# Nanobody mutations against a Morganellaceae DUF4440 protein

The target was a DUF4440 domain-containing protein from Morganellaceae.

Target sequence: MNLLDNTQKHTQDLEALIASADRAITEENFSYLMNFYSENGALVVKDGLHVHGKENLQKAFSTIAEFFNHTLQVSQGAVKVIFGEDCALVLAETLLSAQMQDGTEFNTAREATYVFKLIEGKWLCVIDNSYGTSLLKS

Starting nanobody, numbered sequentially along the chain: EVQLVESGGGLVQAGGSLRLSCAASGFTFEDSVMGWYRQAPGKQRVVVASILIYDFEIYPDSVKGRFTISRDNAKNTVYLQMNSLKPEDTAVYYCAKFEGGGGGDFHWGQGTQVTVSS

Modelled complex:
């Protein structure tokens, strides 16, 4: 019973963290967004290519925001959390909408995966695979 | 000096395929935001594919599932694979490099004509 109750609280905390990150991306508060990640957090780009560190992540988000003419909005659909010993695997349907520079609409959904670790009492994202599961097909 | 040179345009029948190439030079290619745009006569230039930092791919609905952008960093080349072509895909196709940094500016190639006949 205690483990189930703690699991439900941790799930709520992780969902709130992801929602806060989505808001930070949408509002382009990228210095705040870096608090979502661990110091050596990885962004998965493709098989064999990982980008590490908050400076590189912040640069990526800033570049993407300017490309979308500051119209990118991020939210979540379905979310499922699976707990390990001191980590959590999150499976999420990440919803993206934006307008291209020429006004063309961009709307997509991605099957993202995140790995979080509990570090000094805080959940921090250590692996961000927001580009989805297409890695399995390359 | 940034240079973008498109190739691979031509005449193709509806339902056919075509692959465009864009040879790039004069900048650090690997992390650049690149794209393909098209302009039909009397219409504005519009995006058909973009490849962003970390190879994130963007497509408008009109070409999604038919067109694929890719890059080869070893060759400093961006490609556009166009499948299931339709007459409404007829346009001049431009390779573009997004400059960022407060203007939304692009460097453009000279363009290559794609004509899709019935």
């Amino acid at each position: 019973m205690n483990l189930l109750d703690n699991t439900q609280k941790h799930t709520q905390d992780l969902e709130a963290l992801i929602a806060s990150a989505d808001r930070a991306i949408t509002e382009e508060n990228f210095s705040y967004l870096m608090n979502f990640y661990s110091e050596n957090g990885a962004l998965v780009v493709k098989d064999g290519l990982h980008v590490h560190g908050k400076e590189n992540l912040q640069k990526a988000f800033s570049t993407i925001a300017e490309f979308f003419n500051h119209t990118l909005q991020v939210s979540q659909g379905a979310v499922k959390v699976i707990f390990g010993e001191d980590c959590a695997l999150v499976l999420a349907e990440t919803l993206l909408s934006a307008q291209m520079q020429d006004g063309t609409e961009f709307n997509t959904a991605r099957e993202a995966t995140y790995v979080f670790k509990l570090i000094e009492g805080k959940w921090l994202c250590v692996i961000d695979n927001s580009y989805g599961t297409s890695l399995l097909k390359s | 000096e940034v240079q973008l040179v498109e190739s691979g345009g031509g005449l193709v029948q509806a339902g056919g395929s075509l692959r465009l190439s864009c040879a790039a030079s004069g900048f650090t290619f690997e992390d650049s935001v690149m794209g393909w745009y098209r302009q039909a006569p009397g219409k504005q230039r519009v995006v058909v594919a973009s490849i962003l930092i970390y190879d994130f791919e963007i497509y408008p609905d009109s070409v999604k599932g038919r067109f694929t952008i890719s890059r080869d960093n070893a060759k400093n080349t961006v490609y556009l694979q166009m499948n299931s072509l339709k007459p409404e895909d007829t346009a001049v196709y431009y390779c573009a490099k997004f400059e960022g940094g407060g203007g939304g500016d692009f460097h453009w190639g000279q363009g290559t004509q794609v004509t899709v006949s019935s």

All structures and binding outcomes were computational estimates, and none was measured.

## Tryptophan in place of Leu52, valine in place of Ile53

In the binder's CDR2, Leu52 lay against target Ile64 and Phe67, and Ile53 against target Ala60 and Ile64. The variant underperformed the starting design in silico and was discarded. It could not be placed reliably on the target; tryptophan may have been too bulky beside this helix, although neither mutation was tested alone.

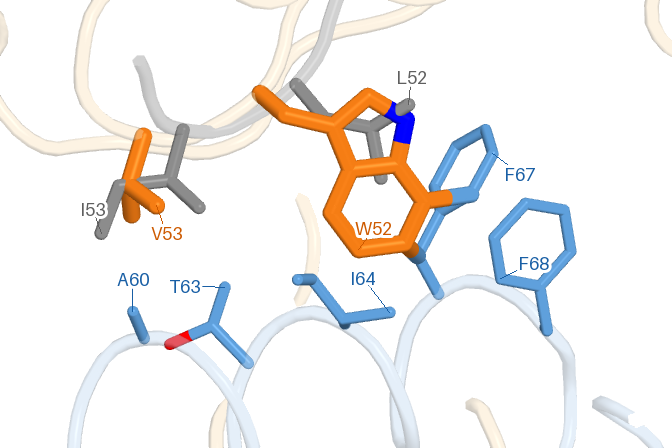
Tryptophan in place of Leu52 and valine in place of Ile53, with old side chains gray, new ones orange, and target residues, including Ile64 and Phe67, blue. The close-ups each come from a single predicted structure, whose polar contacts are dashed; the text counts only contacts that most of the models share.

## Valine in place of Leu52, leucine in place of Gly104

Binder Leu52 touched target Ile64 and Phe67, whereas Gly104 in CDR3 had no consistent partner. These mutations were predicted to impair binding and were dropped. No dependable binding geometry emerged. Valine may have lacked leucine's reach, or replacing glycine may have restricted the loop.

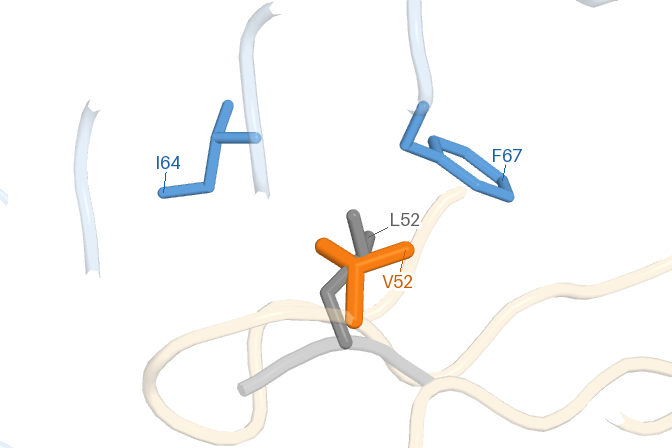
Valine in place of Leu52, superimposed on the earlier pose beside target Ile64 and Phe67.

## Tyrosine in place of Leu52, asparagine in place of Gly100

Binder Leu52, next to target Ile64 and Phe67, was changed along with CDR3 Gly100, which grazed target Glu66. The predicted effect was negative, leaving the starting design in place. The variant's placement was uncertain. Losses with both larger and smaller residues suggested that leucine fitted position 52 well, though each came with a second mutation.

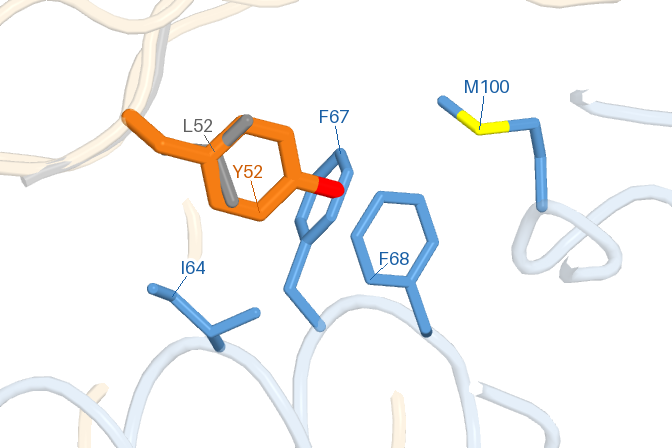
Tyrosine in place of Leu52, overlaid on the earlier pose near target Ile64, Phe67 and Phe68.

## Tryptophan in place of Ile58, lysine in place of Gly101

Binder Ile58 in CDR2 sat among target Phe67, Phe68 and Phe106, and the backbone of CDR3 Gly101 hydrogen-bonded to target Glu66. The pair was predicted to be harmful and was not kept. No reliable contacts could be assigned, but tryptophan might have crowded the aromatic cluster, or lysine might have disfavored the backbone shape needed for that bond.

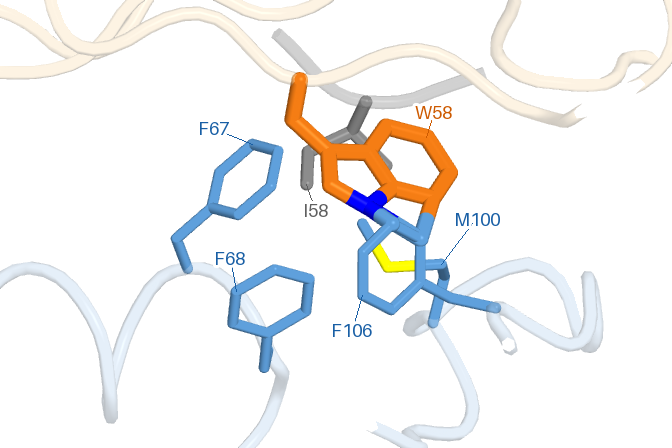
Tryptophan in place of Ile58, with target Phe67, Phe68, Met100 and Phe106.

## Aspartate in place of Tyr54, leucine in place of Phe56

In CDR2, Tyr54 contacted target Leu43, Val45, Val51 and Ala60, while Phe56 met target Phe106, Arg110 and Tyr131. The modelled interface deteriorated, and the starting design was retained. The variant found no convincing orientation, plausibly because burying a charged aspartate in a nonpolar patch is costly.

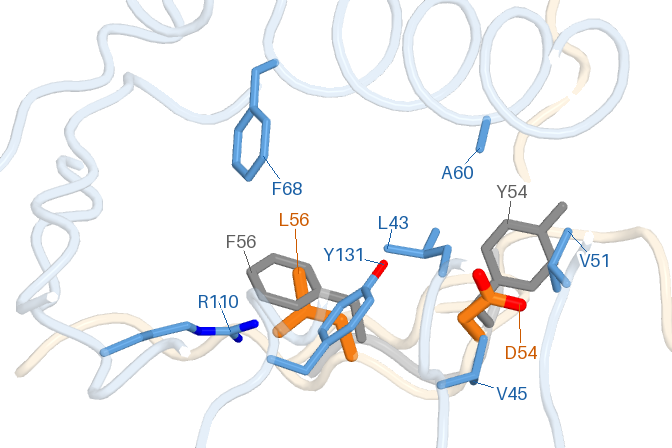
Aspartate in place of Tyr54 and leucine in place of Phe56, overlaid on the earlier pose near target Val45, Arg110 and Tyr131.

## Phenylalanine in place of both Ile53 and Tyr54

Binder Ile53 rested on target Ala60 and Ile64, and binder Tyr54 on target Leu43, Val45, Val51 and Ala60. This variant outperformed the start in silico and became the best design so far.

Phe53 met target Ala60 and Thr63, while Phe54 kept target Leu43 and Val45 and formed a backbone hydrogen bond to target Tyr131. Elsewhere, binder Gln44 bonded to the backbone of target Asp102, and binder Phe106 reached target Phe67. Removing a hydroxyl from nonpolar surroundings may have helped, but the two mutations were not separated.

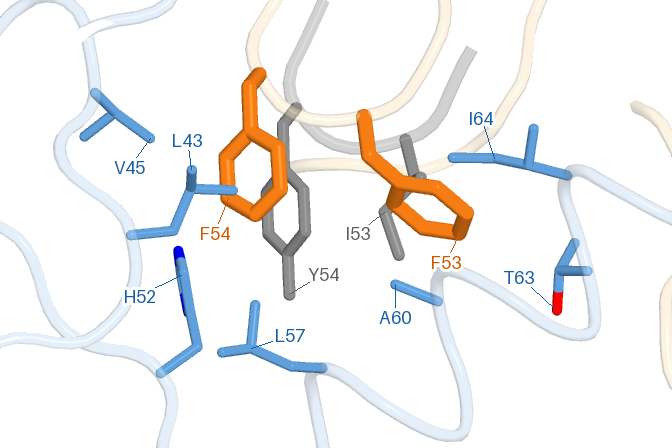
Phenylalanine in place of both Ile53 and Tyr54, with target Leu43, Val45, Ala60 and Thr63.

## Isoleucine in place of Val33, alanine in place of Ser50

Val33 in CDR1 and Ser50 in CDR2 both touched target Phe67. Their replacements were predicted to improve binding and were carried forward. Both new residues still met Phe67. Framework Gln44 and Pro60 gained contact with target Asp102 and Thr104, respectively, while binder Val47 lost target Met100. A more hydrophobic surface probably suited the Phe67 ring.

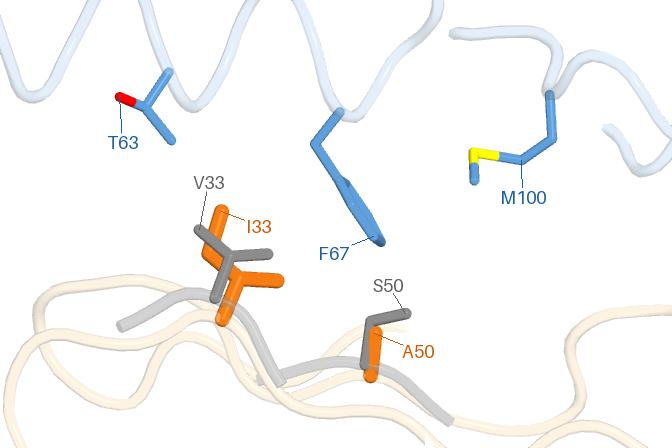
Isoleucine in place of Val33 and alanine in place of Ser50, with target Thr63, Phe67 and Met100.

## Isoleucine in place of Phe53, tyrosine in place of Phe54

In the current model, binder Phe53 touched target Ala60, Thr63 and Ile64, and binder Phe54 touched target Val44, Val51 and Tyr131, with a backbone hydrogen bond to the last. Restoring the original residues had a negative predicted effect, so both phenylalanines stayed.

The binder shifted, setting Ile53 on target Ala60 and Thr63, and Tyr54 on target Val45, Val51 and Ala60. The Tyr131 bond disappeared, as did that between binder Gln44 and target Asp102, suggesting that the phenylalanine pair supported a better overall orientation.

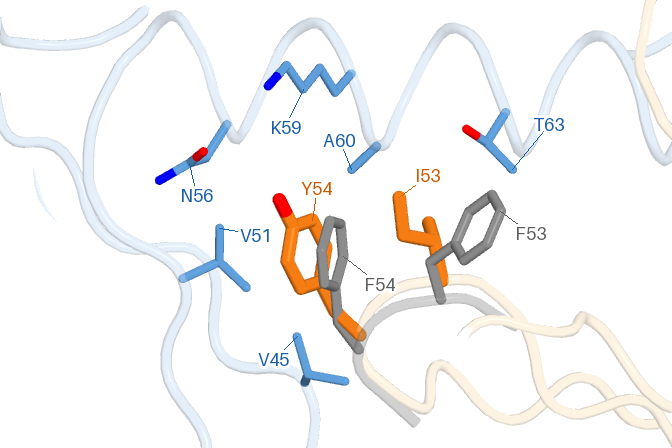
Isoleucine in place of Phe53 and tyrosine in place of Phe54 near target Val45, Val51 and Ala60, with the old binder overlaid on the new pose.

## Valine in place of Ile58, tyrosine in place of Phe106

Binder Ile58 contacted target Phe67, Phe68 and Phe106, while the binder's own Phe106, in CDR3, touched target Phe67. The modelled interface improved, and both mutations entered the best design so far.

Val58 retained target Phe68 and Phe106, Tyr106 only brushed target Phe67 and Met100, and binder Phe54 gained target Ala60 and Ile64. The smaller valine may have let CDR2 settle closer, although tyrosine could also have contributed.

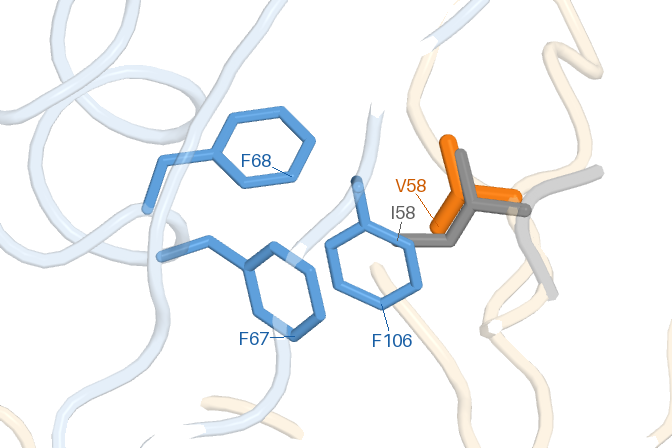
Valine in place of Ile58, with target Phe67, Phe68 and Phe106.

## Threonine in place of Phe54, serine in place of Gly100

Binder Phe54 lay against target Leu43, Val45, Leu57, Ala60 and Ile64, and binder Gly100 skimmed target Thr63 and Glu66. The mutations were predicted to be harmless but offered no gain and were not adopted.

Thr54 kept only target Val45 and the backbone bond to target Tyr131, and Ser100 remained peripheral. Binder Ile33 and Phe98 also lost some helix contacts. An uncharged residue preserving that bond may have been sufficient at position 54.

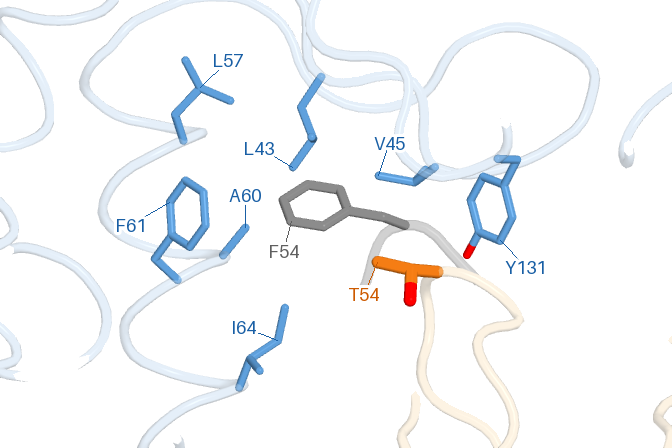
Threonine in place of Phe54, with target Leu43, Val45, Leu57 and Tyr131.

## Tryptophan in place of Ile33, methionine in place of Phe98

Binder Ile33 touched target Thr63, Ile64 and Phe67, and CDR3 Phe98 covered target Thr63, Glu66 and Phe67. In silico, the variant underperformed by a wide margin and was rejected.

Of those target residues, Trp33 kept only Thr63 and Met98 only Phe67. The binder moved: its Leu52 lost target Phe68 and its Phe54 lost target Leu43, though its Asp55 gained a salt bridge to target Lys46. Tryptophan's bulk, the loss of the Phe98 ring, or both may have unsettled the fit along the helix.

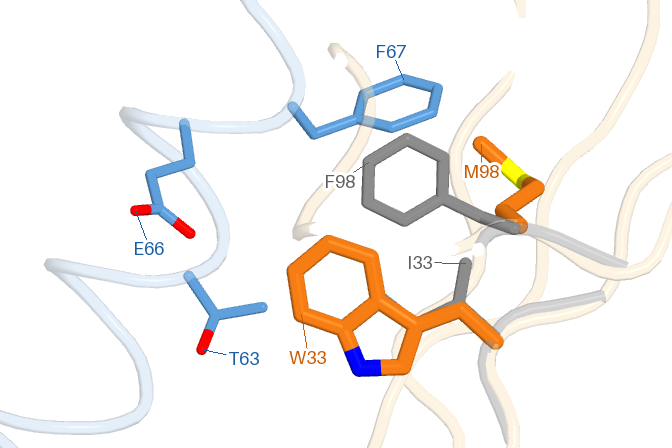
Tryptophan in place of Ile33 and methionine in place of Phe98 near target Thr63, Glu66 and Phe67, with the old binder overlaid on the new pose.

## Leucine in place of Phe56, serine in place of Gly100

Binder Phe56 leaned on target Arg110, and binder Gly100 lay at the edge of target Thr63 and Glu66. Predicted binding was essentially unchanged, so the best design so far stood. Leu56 still met Arg110 and Ser100 settled against Thr63, while binder Ile33 lost target Ile64. Position 56 apparently did not require an aromatic ring.

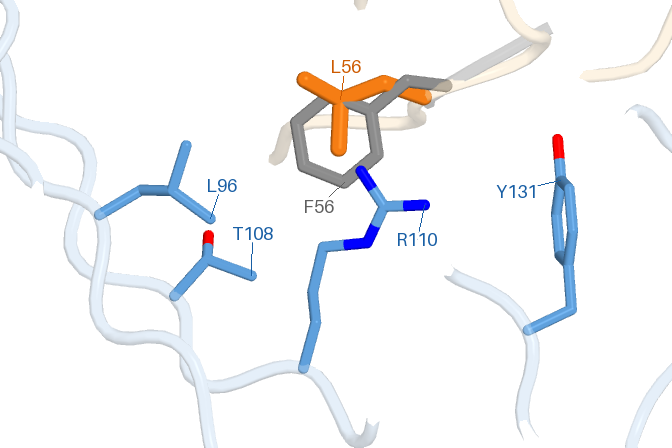
Leucine in place of Phe56, with target Leu96, Thr108, Arg110 and Tyr131.

## Asparagine in place of Ile33, valine in place of Tyr59

Binder Ile33 contacted target Thr63, Ile64 and Phe67, whereas CDR2 Tyr59 scarcely reached target Phe106. The predicted effect was neutral, and neither mutation was kept. Asn33 merely grazed target Thr63, and Val59 stayed marginal. A new salt bridge between binder Asp55 and target Lys46 may have helped offset the lost packing.

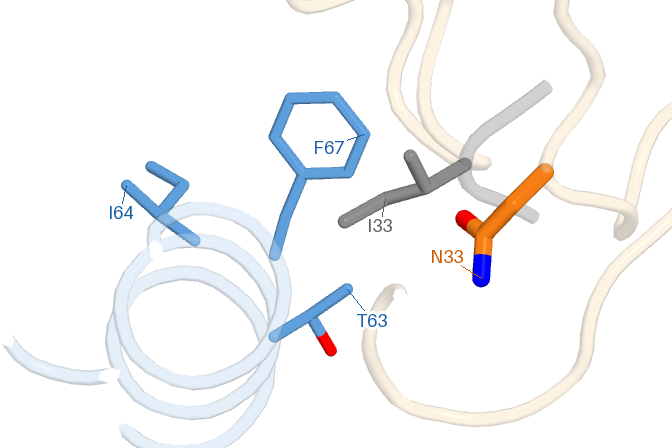
Asparagine in place of Ile33, with target Thr63, Ile64 and Phe67.

## Serine in place of Phe53, glutamate in place of Tyr59

Binder Phe53 covered target Ala60, Thr63 and Ile64, and binder Tyr59 brushed target Phe106. The variant roughly matched the best design so far in silico and was set aside. Ser53 retained only target Ile64, and Glu59 remained peripheral. Binder Asp61 gained a backbone hydrogen bond with target Glu105, which may have compensated despite their like charges.

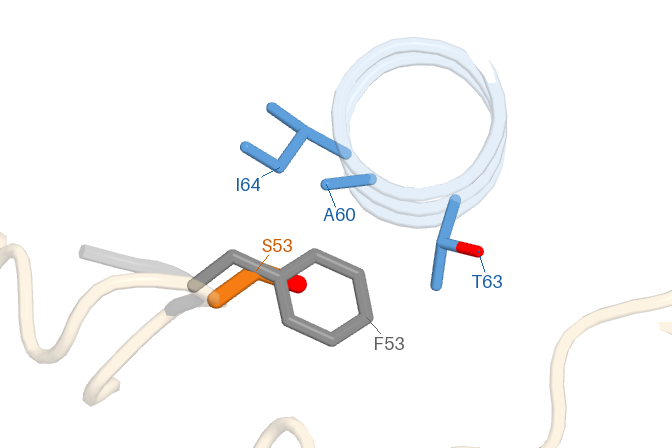
Serine in place of Phe53, with target Ala60, Thr63 and Ile64.

## Alanine in place of Val58, phenylalanine in place of Tyr59

Binder Val58 sat against target Phe68 and Phe106, and binder Tyr59 grazed the latter. The mutations were predicted to impair binding and were discarded. Ala58 lost target Phe68 and Phe59 stayed marginal, although binder Gly103 and Gly104 gained backbone bonds to target Glu66. Alanine was probably too short for the aromatic cluster, but it was not tested alone.

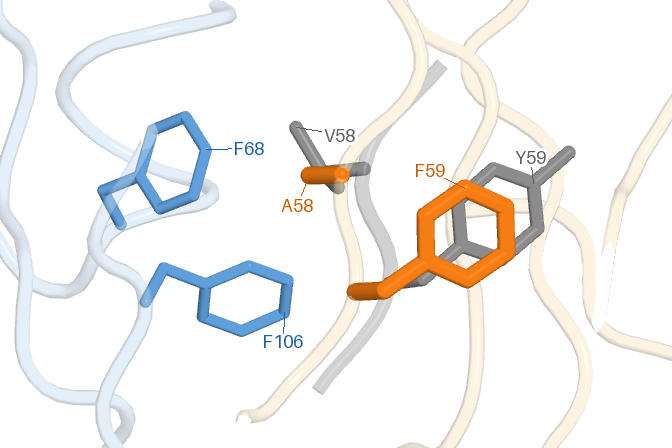
Alanine in place of Val58 and phenylalanine in place of Tyr59, with target Phe68 and Phe106.

## Alanine in place of Ser32, leucine in place of Phe53

Ser32 in CDR1 made no lasting contact, while binder Phe53 touched target Ala60, Thr63 and Ile64. The modelled interface neither improved nor deteriorated, and the mutations were not retained. Ala32 likewise had no partner, and Leu53 met the same target residues, suggesting that leucine could stand in for the ring.

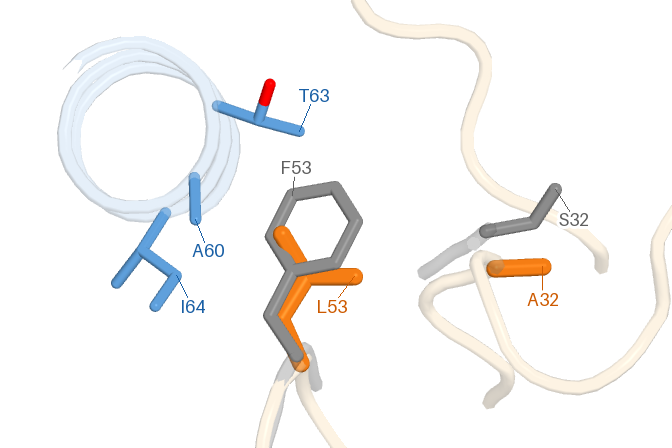
Leucine in place of Phe53 and alanine in place of Ser32, with target Ala60, Thr63 and Ile64.

## The final design

The best design overall carried Ile33, Ala50, Phe53, Phe54, Val58 and Tyr106. It far outperformed the start in silico, and its interface was predicted with moderate confidence.

Final sequence: EVQLVESGGGLVQAGGSLRLSCAASGFTFEDSIMGWYRQAPGKQRVVVAAILFFDFEVYPDSVKGRFTISRDNAKNTVYLQMNSLKPEDTAVYYCAKFEGGGGGDYHWGQGTQVTVSS

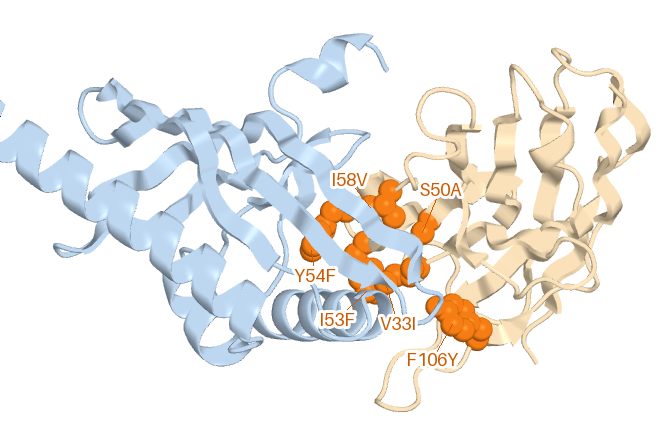
The final complex, with the target pale blue, the binder pale orange and the mutated side chains as orange spheres.

## What the predictions favored

The predictions favored nonpolar coverage of the target helix around Phe67 and Phe68, supplied by binder Ile33, Ala50, Leu52 and Phe98, with a medium-sized valine at position 58. Binder Phe54 covered the patch around target Leu43 and Val45, though threonine, which kept the backbone bond to target Tyr131, was tolerated. Polar contacts completed the interface: binder Gly101 and Gly102 with target Glu66, binder Gln44 and Val47 with target Asp102, and binder Glu57 with target Lys46. Binder positions 53, 56 and 59 accepted smaller side chains.

Because mutations came in pairs, the choices to avoid were inferred. The predictions argued against tryptophan at binder positions 33, 52 and 58, other replacements of Leu52, alanine at 58, aspartate or tyrosine at 54, and giving up Phe98 or Gly101.